The target is a DUF1876 domain-containing protein from Amycolatopsis, possibly just one domain of it. The site combines a charged helix face with neighbouring strands and a loop.

Target sequence: MTQQTRNWQFDVTMDHEPRRTRAQIVLRAPEGYEFSGVGLAHRSGPARVSGYLALGRAMSDLTEELLEAAMIELEVEADRVWSS

Starting nanobody: EVQLVESGGGLVQPGGSLRLSCAASGFTLSKYGMAWFRQAPGKEREGVSGIDGILGSTYYADSVKGRFTISSDNAKNTVYLQMNSLRPEDTAVYYCARGQPLTEDFLDPDFYAYWGKGTLVTVSS

Predicted complex (target, then binder):
Amino acid sequence: MTQQTRNWQFDVTMDHEPRRTRAQIVLRAPEGYEFSGVGLAHRSGPARVSGYLALGRAMSDLTEELLEAAMIELEVEADRVWSS
Amino acid sequence: EVQLVESGGGLVQPGGSLRLSCAASGFTLSKYGMAWFRQAPGKEREGVSGIDGILGSTYYADSVKGRFTISSDNAKNTVYLQMNSLRPEDTAVYYCARGQPLTEDFLDPDFYAYWGKGTLVTVSS
Repeated sequence: MTQQTRNWQFDVTMDHEPRRTRAQIVLRAPEGYEFSGVGLAHRSGPARVSGYLALGRAMSDLTEELLEAAMIELEVEADRVWSS
Repeated sequence: EVQLVESGGGLVQPGGSLRLSCAASGFTLSKYGMAWFRQAPGKEREGVSGIDGILGSTYYADSVKGRFTISSDNAKNTVYLQMNSLRPEDTAVYYCARGQPLTEDFLDPDFYAYWGKGTLVTVSS
């Protein structure tokens, strides 16, 4: 019986431009696949607030990419089963 | 991958009508706000119209109110811009853009990360 722990890595970049905060997240699988998301927020109010909002939007965007990738893999597996 | 493909542009006489379409893929349209922007040669990109994907609320630049109507068809994952009573000043490349969760300013291009390639609308005699 073997338990496998496979580490995934998030790299988060926050850029504070004059009118907006831009967050980018890159998620790296242990196999080397990459997924990413981008979020933008107004620079109004405290910088922390725009950072949270930009980051939250980037996380939402990344989630969509992951779910889309999962849908594609399920379709490929279904095609293999039905076509083989 | 998020993809936005505009269509329906062309040459039309003043007073005419066109309907632009934006076919979306890689995401579910009803989860996001969507907007149309336009850019004439030598000018900055400006917001034309926006629609909230959840509430269905619509937004218009003052220059197009009463003439343009934004709508969506979630079953086709497509957003439309019906443009009536067209004027030479409406001549521009029109871009579709996908908003973000909690979007509050639908007409500000700085807050859209995903853009179509655009479709040209020419209003001329």

Numbering is sequential along each chain, with no antibody scheme. All structures and binding effects here are computed and would need checking at the bench.

At the start, the binder's CDR1 meets the target helix at Glu64. CDR3 reaches Arg57 and Asp61 on that helix, strand residues Arg20 and Leu40 to His42, and Arg19 in the loop. Every replacement is in the binder.

I54A + Q100R + P101V + F111Y is predicted to impair binding severely, leaving no reliable pose. The binder's Gln100 had hydrogen-bonded to the backbone of target Leu40 and packed against Arg57, so an arginine there may face charge repulsion. Tyr111 also adds a hydroxyl where phenylalanine lay against the strands.

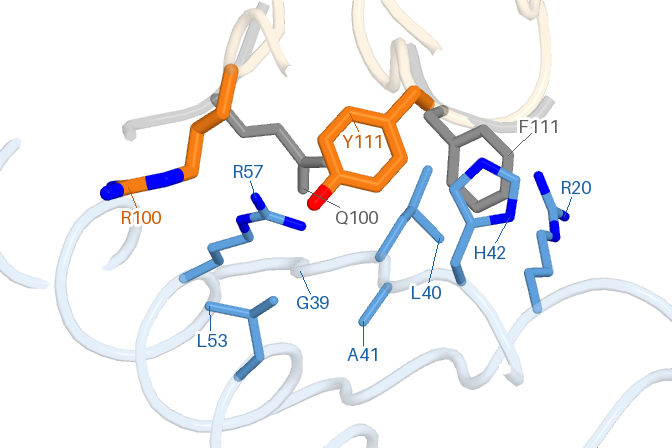
Q100R and F111Y overlaid on the earlier pose near target Leu40, His42 and Arg57, with old side chains gray, new ones orange and target residues blue. Each close-up shows one of several predicted models, with close polar atoms joined by dashes; a bond that most other predictions lack is treated as absent in the text.

F27L + Q100A is expected to impair binding, and its placement is uncertain. Alanine cannot make Gln100's side-chain hydrogen bond, while leucine replaces the ring that rested on target Glu64. Either loss could matter.

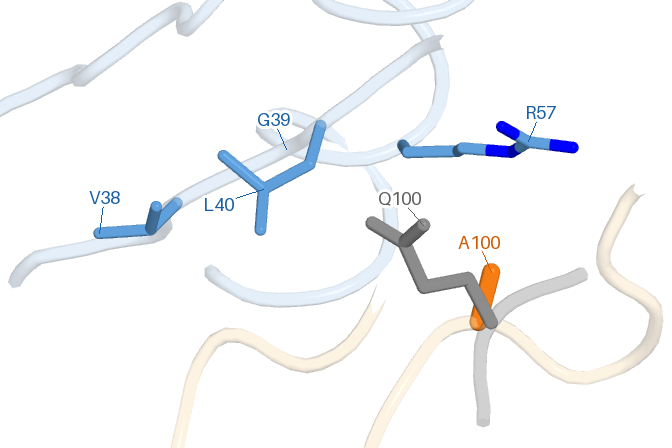
Q100A beside target Val38, Leu40 and Arg57.

With G26Y + Y32D + R98L + D108T, predicted binding is impaired and no clear pose emerges. The binder gives up the residues behind two salt bridges, Arg98 to target Asp61 and Asp108 to Arg19. Asp32 also brings negative charge toward an acidic stretch of helix.

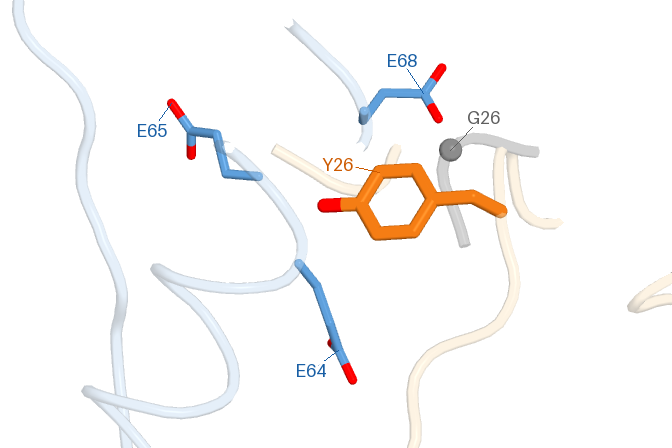
G26Y near target Glu64, Glu65 and Glu68.

T28N + Y32R + F106L + F111L is predicted to improve binding and becomes the best design so far. Where Tyr32 only grazed the helix, Arg32 forms a salt bridge with target Glu64, a plausible source of the gain. Leu111 keeps the packing on target Ala41 and His42, though not Arg20. Asn28 loses threonine's backbone bond to Glu64, and position 106 stays out of contact. Elsewhere, binder Glu104 pairs with Arg57, and Asp108 trades Arg19 for His42.

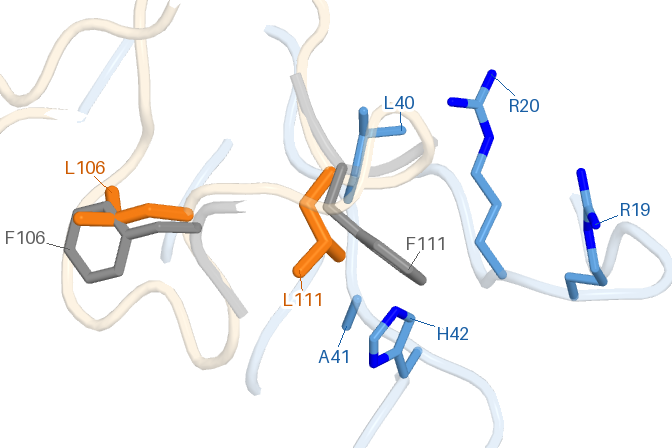
F111L and F106L with target Arg20, Ala41 and His42.

On this new background, R98F + P101L is computed to impair binding, with no dependable pose. Phenylalanine cannot preserve the salt bridge to target Asp61. Leucine may also loosen the loop where Pro101 packed on target Arg57 and bonded to it through the backbone.

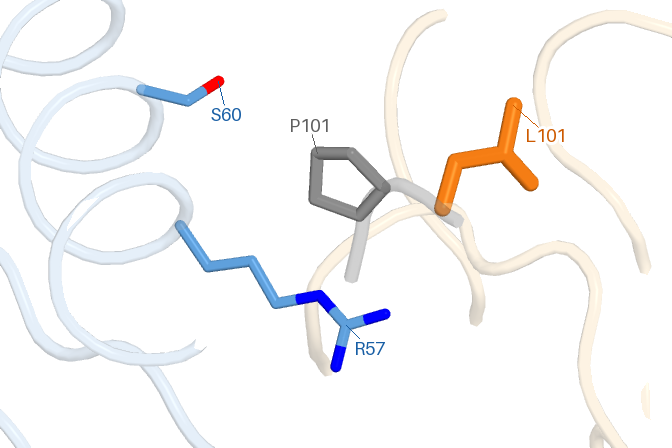
P101L beside target Arg57 and Ser60.

Q100N + L102R leaves predicted binding about the same and is not kept. Asn100 packs on target Arg57 but lacks the bond to Leu40, and Arg102 swaps a backbone bond to Arg57 for a nearby like charge. New CDR1 contacts may compensate: Asn28 and Lys31 reach the helix as Arg32 switches from target Glu64 to Glu68.

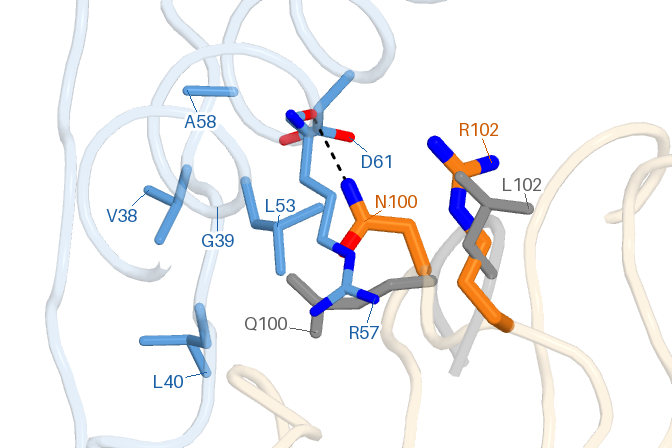
Q100N and L102R around target Leu40, Arg57 and Asp61.

A large impairment is predicted for D108E + D110R + L111F + Y112I, which has no trustworthy pose. The binder's Asp110 had formed a salt bridge with target Arg19 and a backbone bond to Arg20. Reversing its charge beside two arginines is a likely problem, though the neighbouring His42 contacts may suffer too.

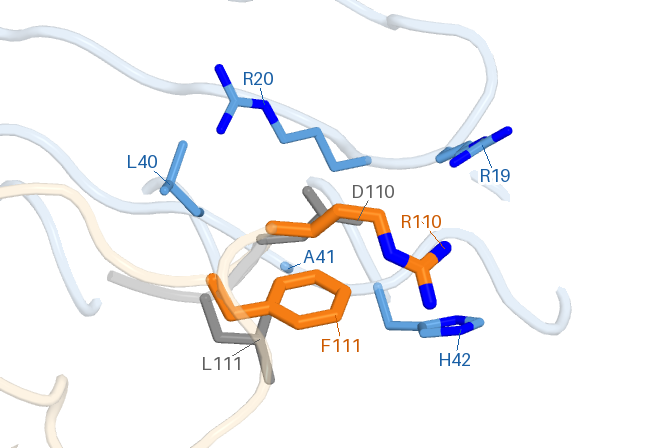
D110R and L111F near target Arg19, Arg20 and His42.

R98E + L102V + T103A + Y114Q is expected to impair binding sharply, and the model cannot place it reliably. Target Asp61 had two partners, the binder's Arg98 and Tyr114. Both are replaced, one by a glutamate that should repel it.

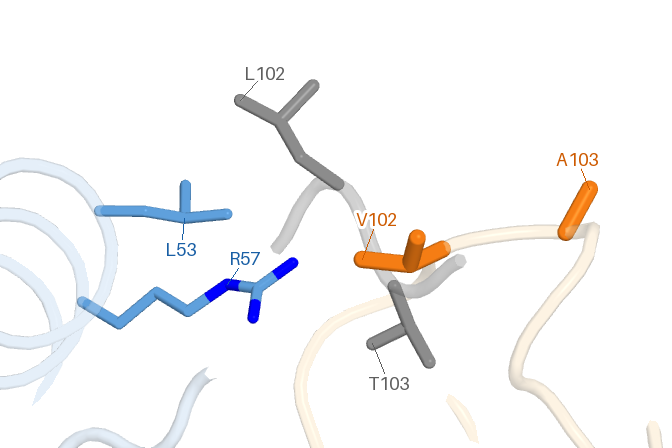
L102V and T103A overlaid on the earlier pose near target Leu53 and Arg57.

For R32P + D108S + L111Y + Y114R, the prediction is badly impaired binding with no settled pose. Proline removes the salt bridge to target Glu64 and may distort CDR1. The other replacements alter side chains touching target Ala41, His42 and Asp61, so the cause cannot be narrowed down.

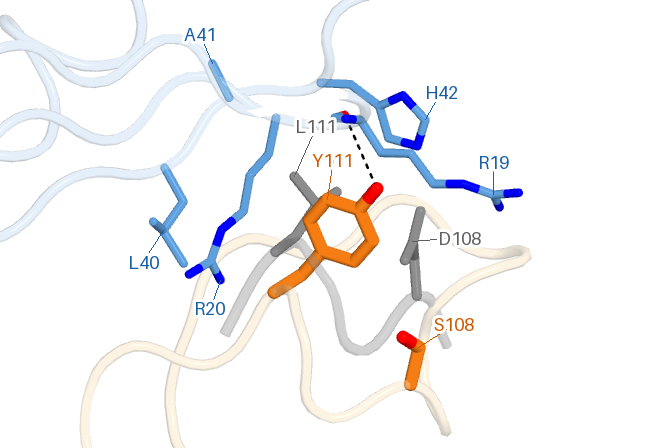
L111Y and D108S near target Arg20, Ala41 and His42.

E104Y + Y112F + Y114G is predicted to impair binding, leaving the pose unresolved. Tyr104 lacks the charge that paired with target Arg57, and Gly114 has no side chain to offer Asp61.

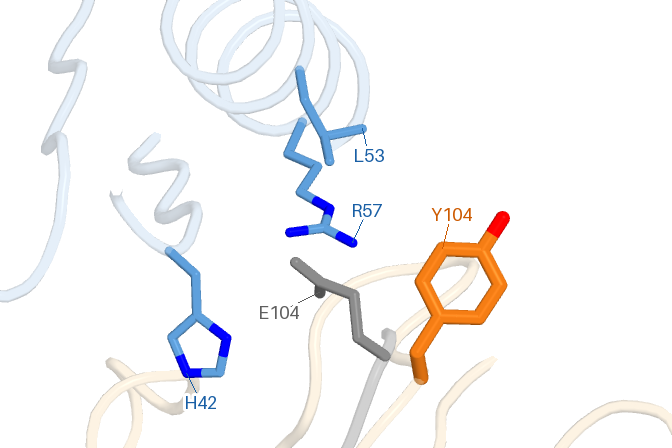
E104Y overlaid on the earlier pose near target His42, Leu53 and Arg57.

Q100N + D108A improves predicted binding and is carried forward as the best design so far. The shorter Asn100 now hydrogen-bonds to the backbone of both Val38 and Leu40 on the target strand while still packing on Arg57. Ala108 gives up a hydrogen bond and only brushes His42. Binder Asn28 and Lys31 gain helix contacts and Arg32 moves to Glu68, while Pro101 and Tyr114 lose their hydrogen bonds. Q100N was neutral alongside L102R, so its effect seems to depend on the accompanying replacement.

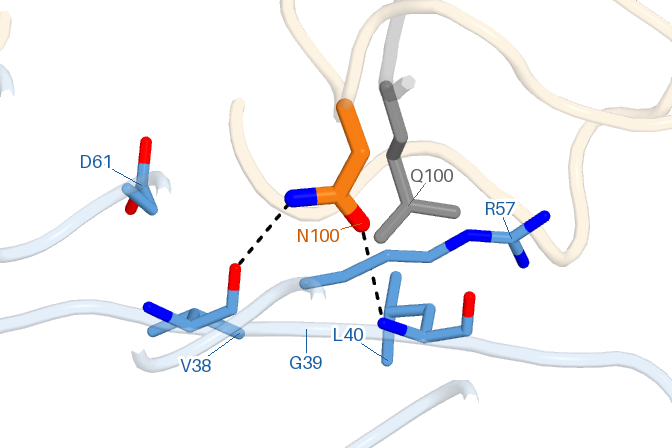
Q100N beside target Val38, Leu40 and Arg57.

N28T + K31R + L102R is computed to impair binding greatly. Yet Thr28 adds a hydrogen bond to target Glu68, and Arg31 adds a salt bridge to Glu64. Against that, Arg102 has no stable contact and binder Thr103 leaves Arg57. These contacts do not explain so large a drop.

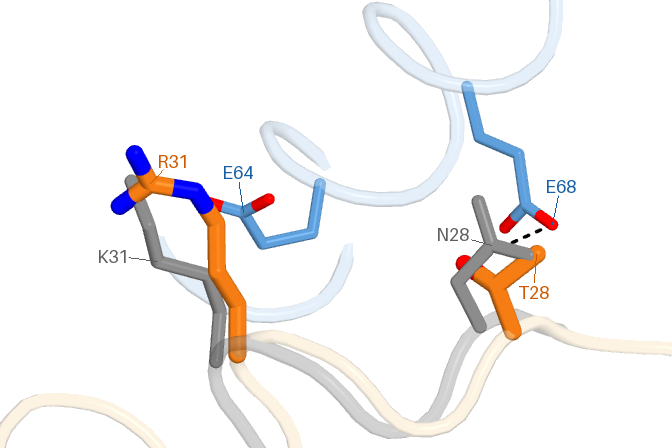
N28T and K31R facing target Glu64 and Glu68.

With F27W + D110E + Y112R, binding is predicted to be strongly impaired and the pose is uncertain. A longer side chain at 110 may disturb that residue's backbone bond to target Arg20, and Arg112 puts positive charge near the same arginine.

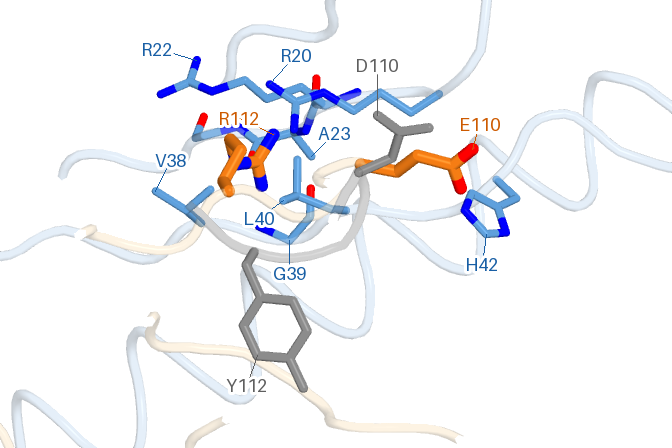
D110E and Y112R overlaid on the earlier pose near target Arg20, Arg22 and Leu40.

N100R + L102V + E104D + D110E is also expected to impair binding heavily, with no convincing pose. Arginine replaces the small amide that bonded to the target strand, again bringing like charge toward Arg57. Asp104 keeps its charge but may be too short to reach Arg57 as glutamate did.

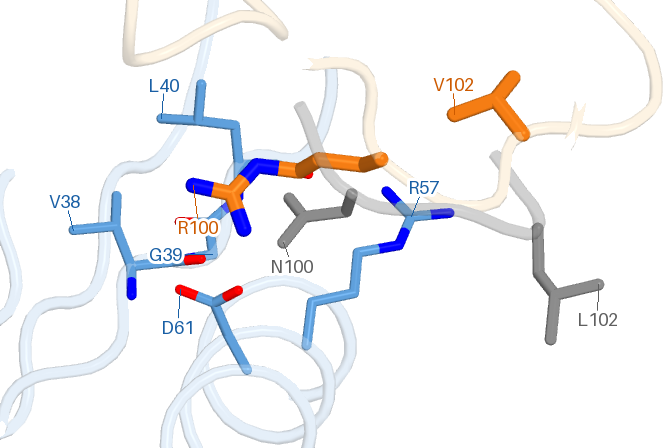
N100R and L102V overlaid on the earlier pose near target Val38, Leu40 and Arg57.

The prediction for N28S + I54F + N100T + L111Y is a major impairment, without a reliable pose. Threonine probably cannot reproduce Asn100's two bonds to the target backbone. Tyrosine may fit poorly where Leu111 packed across target Leu40, Ala41 and His42.

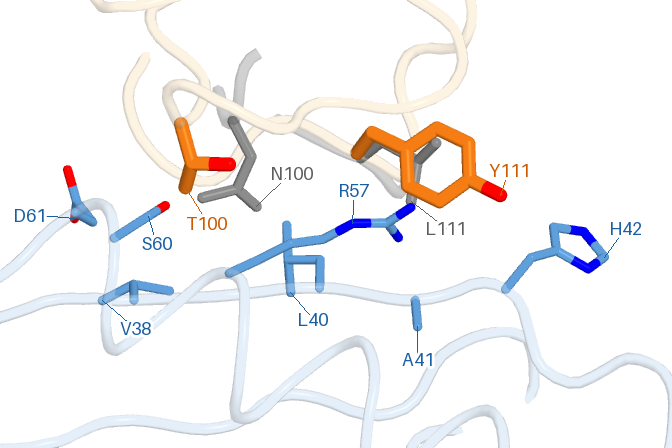
N100T and L111Y near target Val38, Leu40, His42 and Arg57.

K31P + A108Q + L111Q + A113N markedly impairs predicted binding and yields no clear placement. Polar amides replace two nonpolar contacts with the target strand, Leu111's patch and Ala113 against Val38. Proline also removes the lysine that lay on target Glu64.

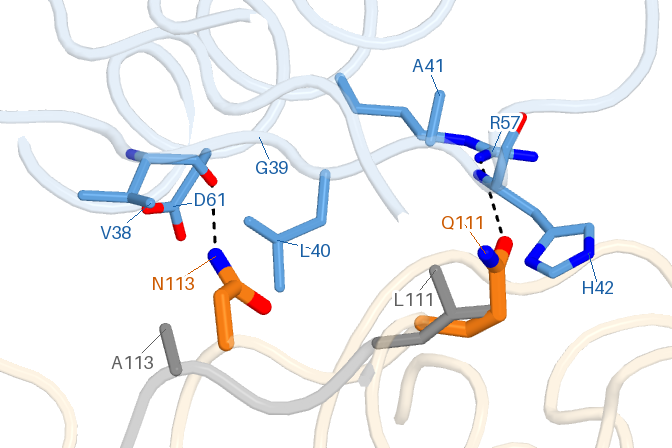
L111Q and A113N along target Val38 to His42.

N28K + A108D + Y114N is predicted to impair binding substantially. Lys28 leaves target Glu68 for a salt bridge with Glu75, Asp108 packs on His42 again, and Asn114 loses tyrosine's faint contact with Val38. Losing the hold on Glu68 may matter, but the contacts hardly account for the size of the effect.

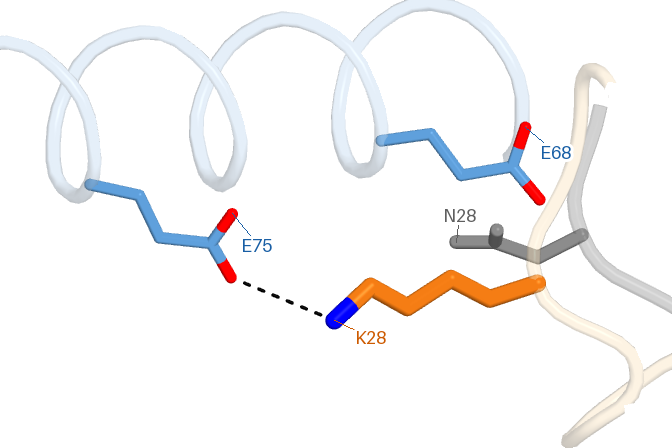
N28K with target Glu68 and Glu75.

For K31H + R98E + T103Q + A113F, computed binding is severely impaired and no firm pose is found. Glu98 again sets an acid against target Asp61. Phenylalanine may crowd Val38 where alanine fitted, and the side chains packing on Glu64 and Arg57 change as well.

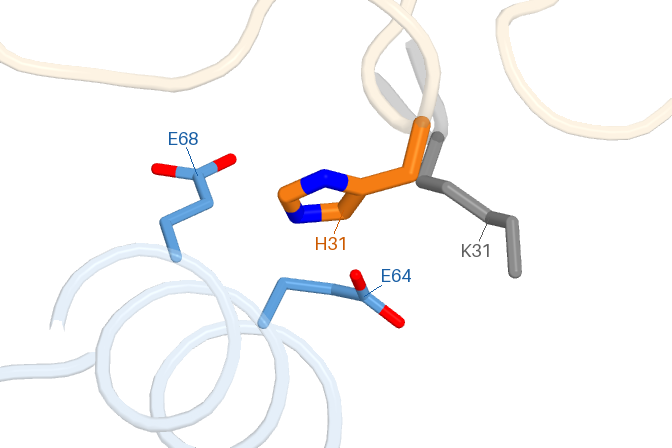
K31H overlaid on the earlier pose near target Glu64 and Glu68.

N28T + G33A + L102R is predicted to improve binding and is kept. Thr28 still packs on target Glu68 and hydrogen-bonds through its side chain, where asparagine used its backbone. Arg102 only skims Arg57, and Ala33 makes no lasting contact. The same N28T + L102R pair did far worse with K31R, which points to keeping Lys31, adding Ala33, or both. Alanine might stiffen CDR1, but the contacts do not show this.

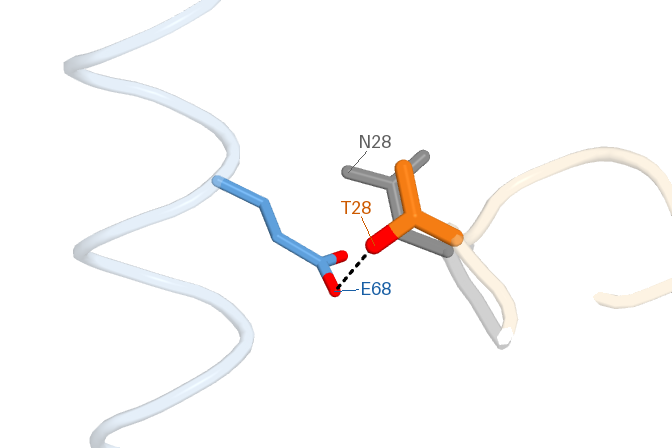
N28T beside target Glu68.

That variant is the best overall, with predicted binding much improved over the start and a moderately confident interface.

Final sequence: EVQLVESGGGLVQPGGSLRLSCAASGFTLSKRAMAWFRQAPGKEREGVSGIDGILGSTYYADSVKGRFTISSDNAKNTVYLQMNSLRPEDTAVYYCARGNPRTEDLLAPDLYAYWGKGTLVTVSS

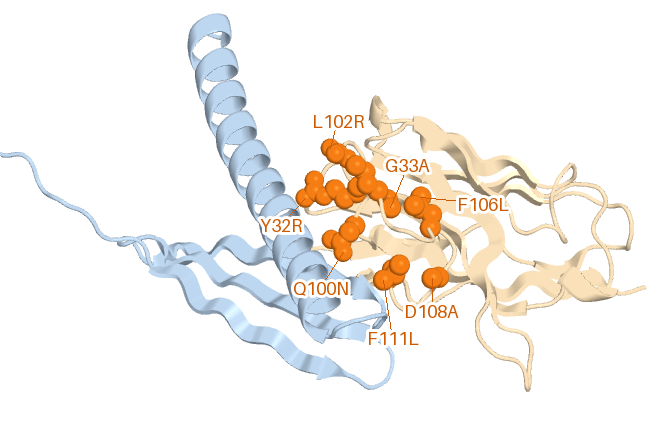
The final complex, target pale blue and binder pale orange, with side chains that differ from the start as orange spheres.

The predictions favor a binder that matches the helix's charges while gripping the adjacent strand. On the helix, that means Arg32 and a small polar Thr28 for target Glu68, Lys31 against Glu64, Arg98 for Asp61, and Glu104 with Thr103 for Arg57. On the strands, they favor a short amide at binder position 100 for the Val38 and Leu40 backbone, and compact nonpolar residues at 111 and 113 for Leu40 to His42 and Val38. Asp110 supplies a backbone bond to target Arg20, while position 108 can be as small as alanine.

The predictions argue against losing Arg98, placing arginine at 100, 110 or 112 near the target's own arginines, putting tyrosine or glutamine at 111, and introducing proline at 31 or 32. Each of these came with other replacements, so they are inferences rather than isolated effects. An extra modelled salt bridge is also no guarantee of better predicted binding.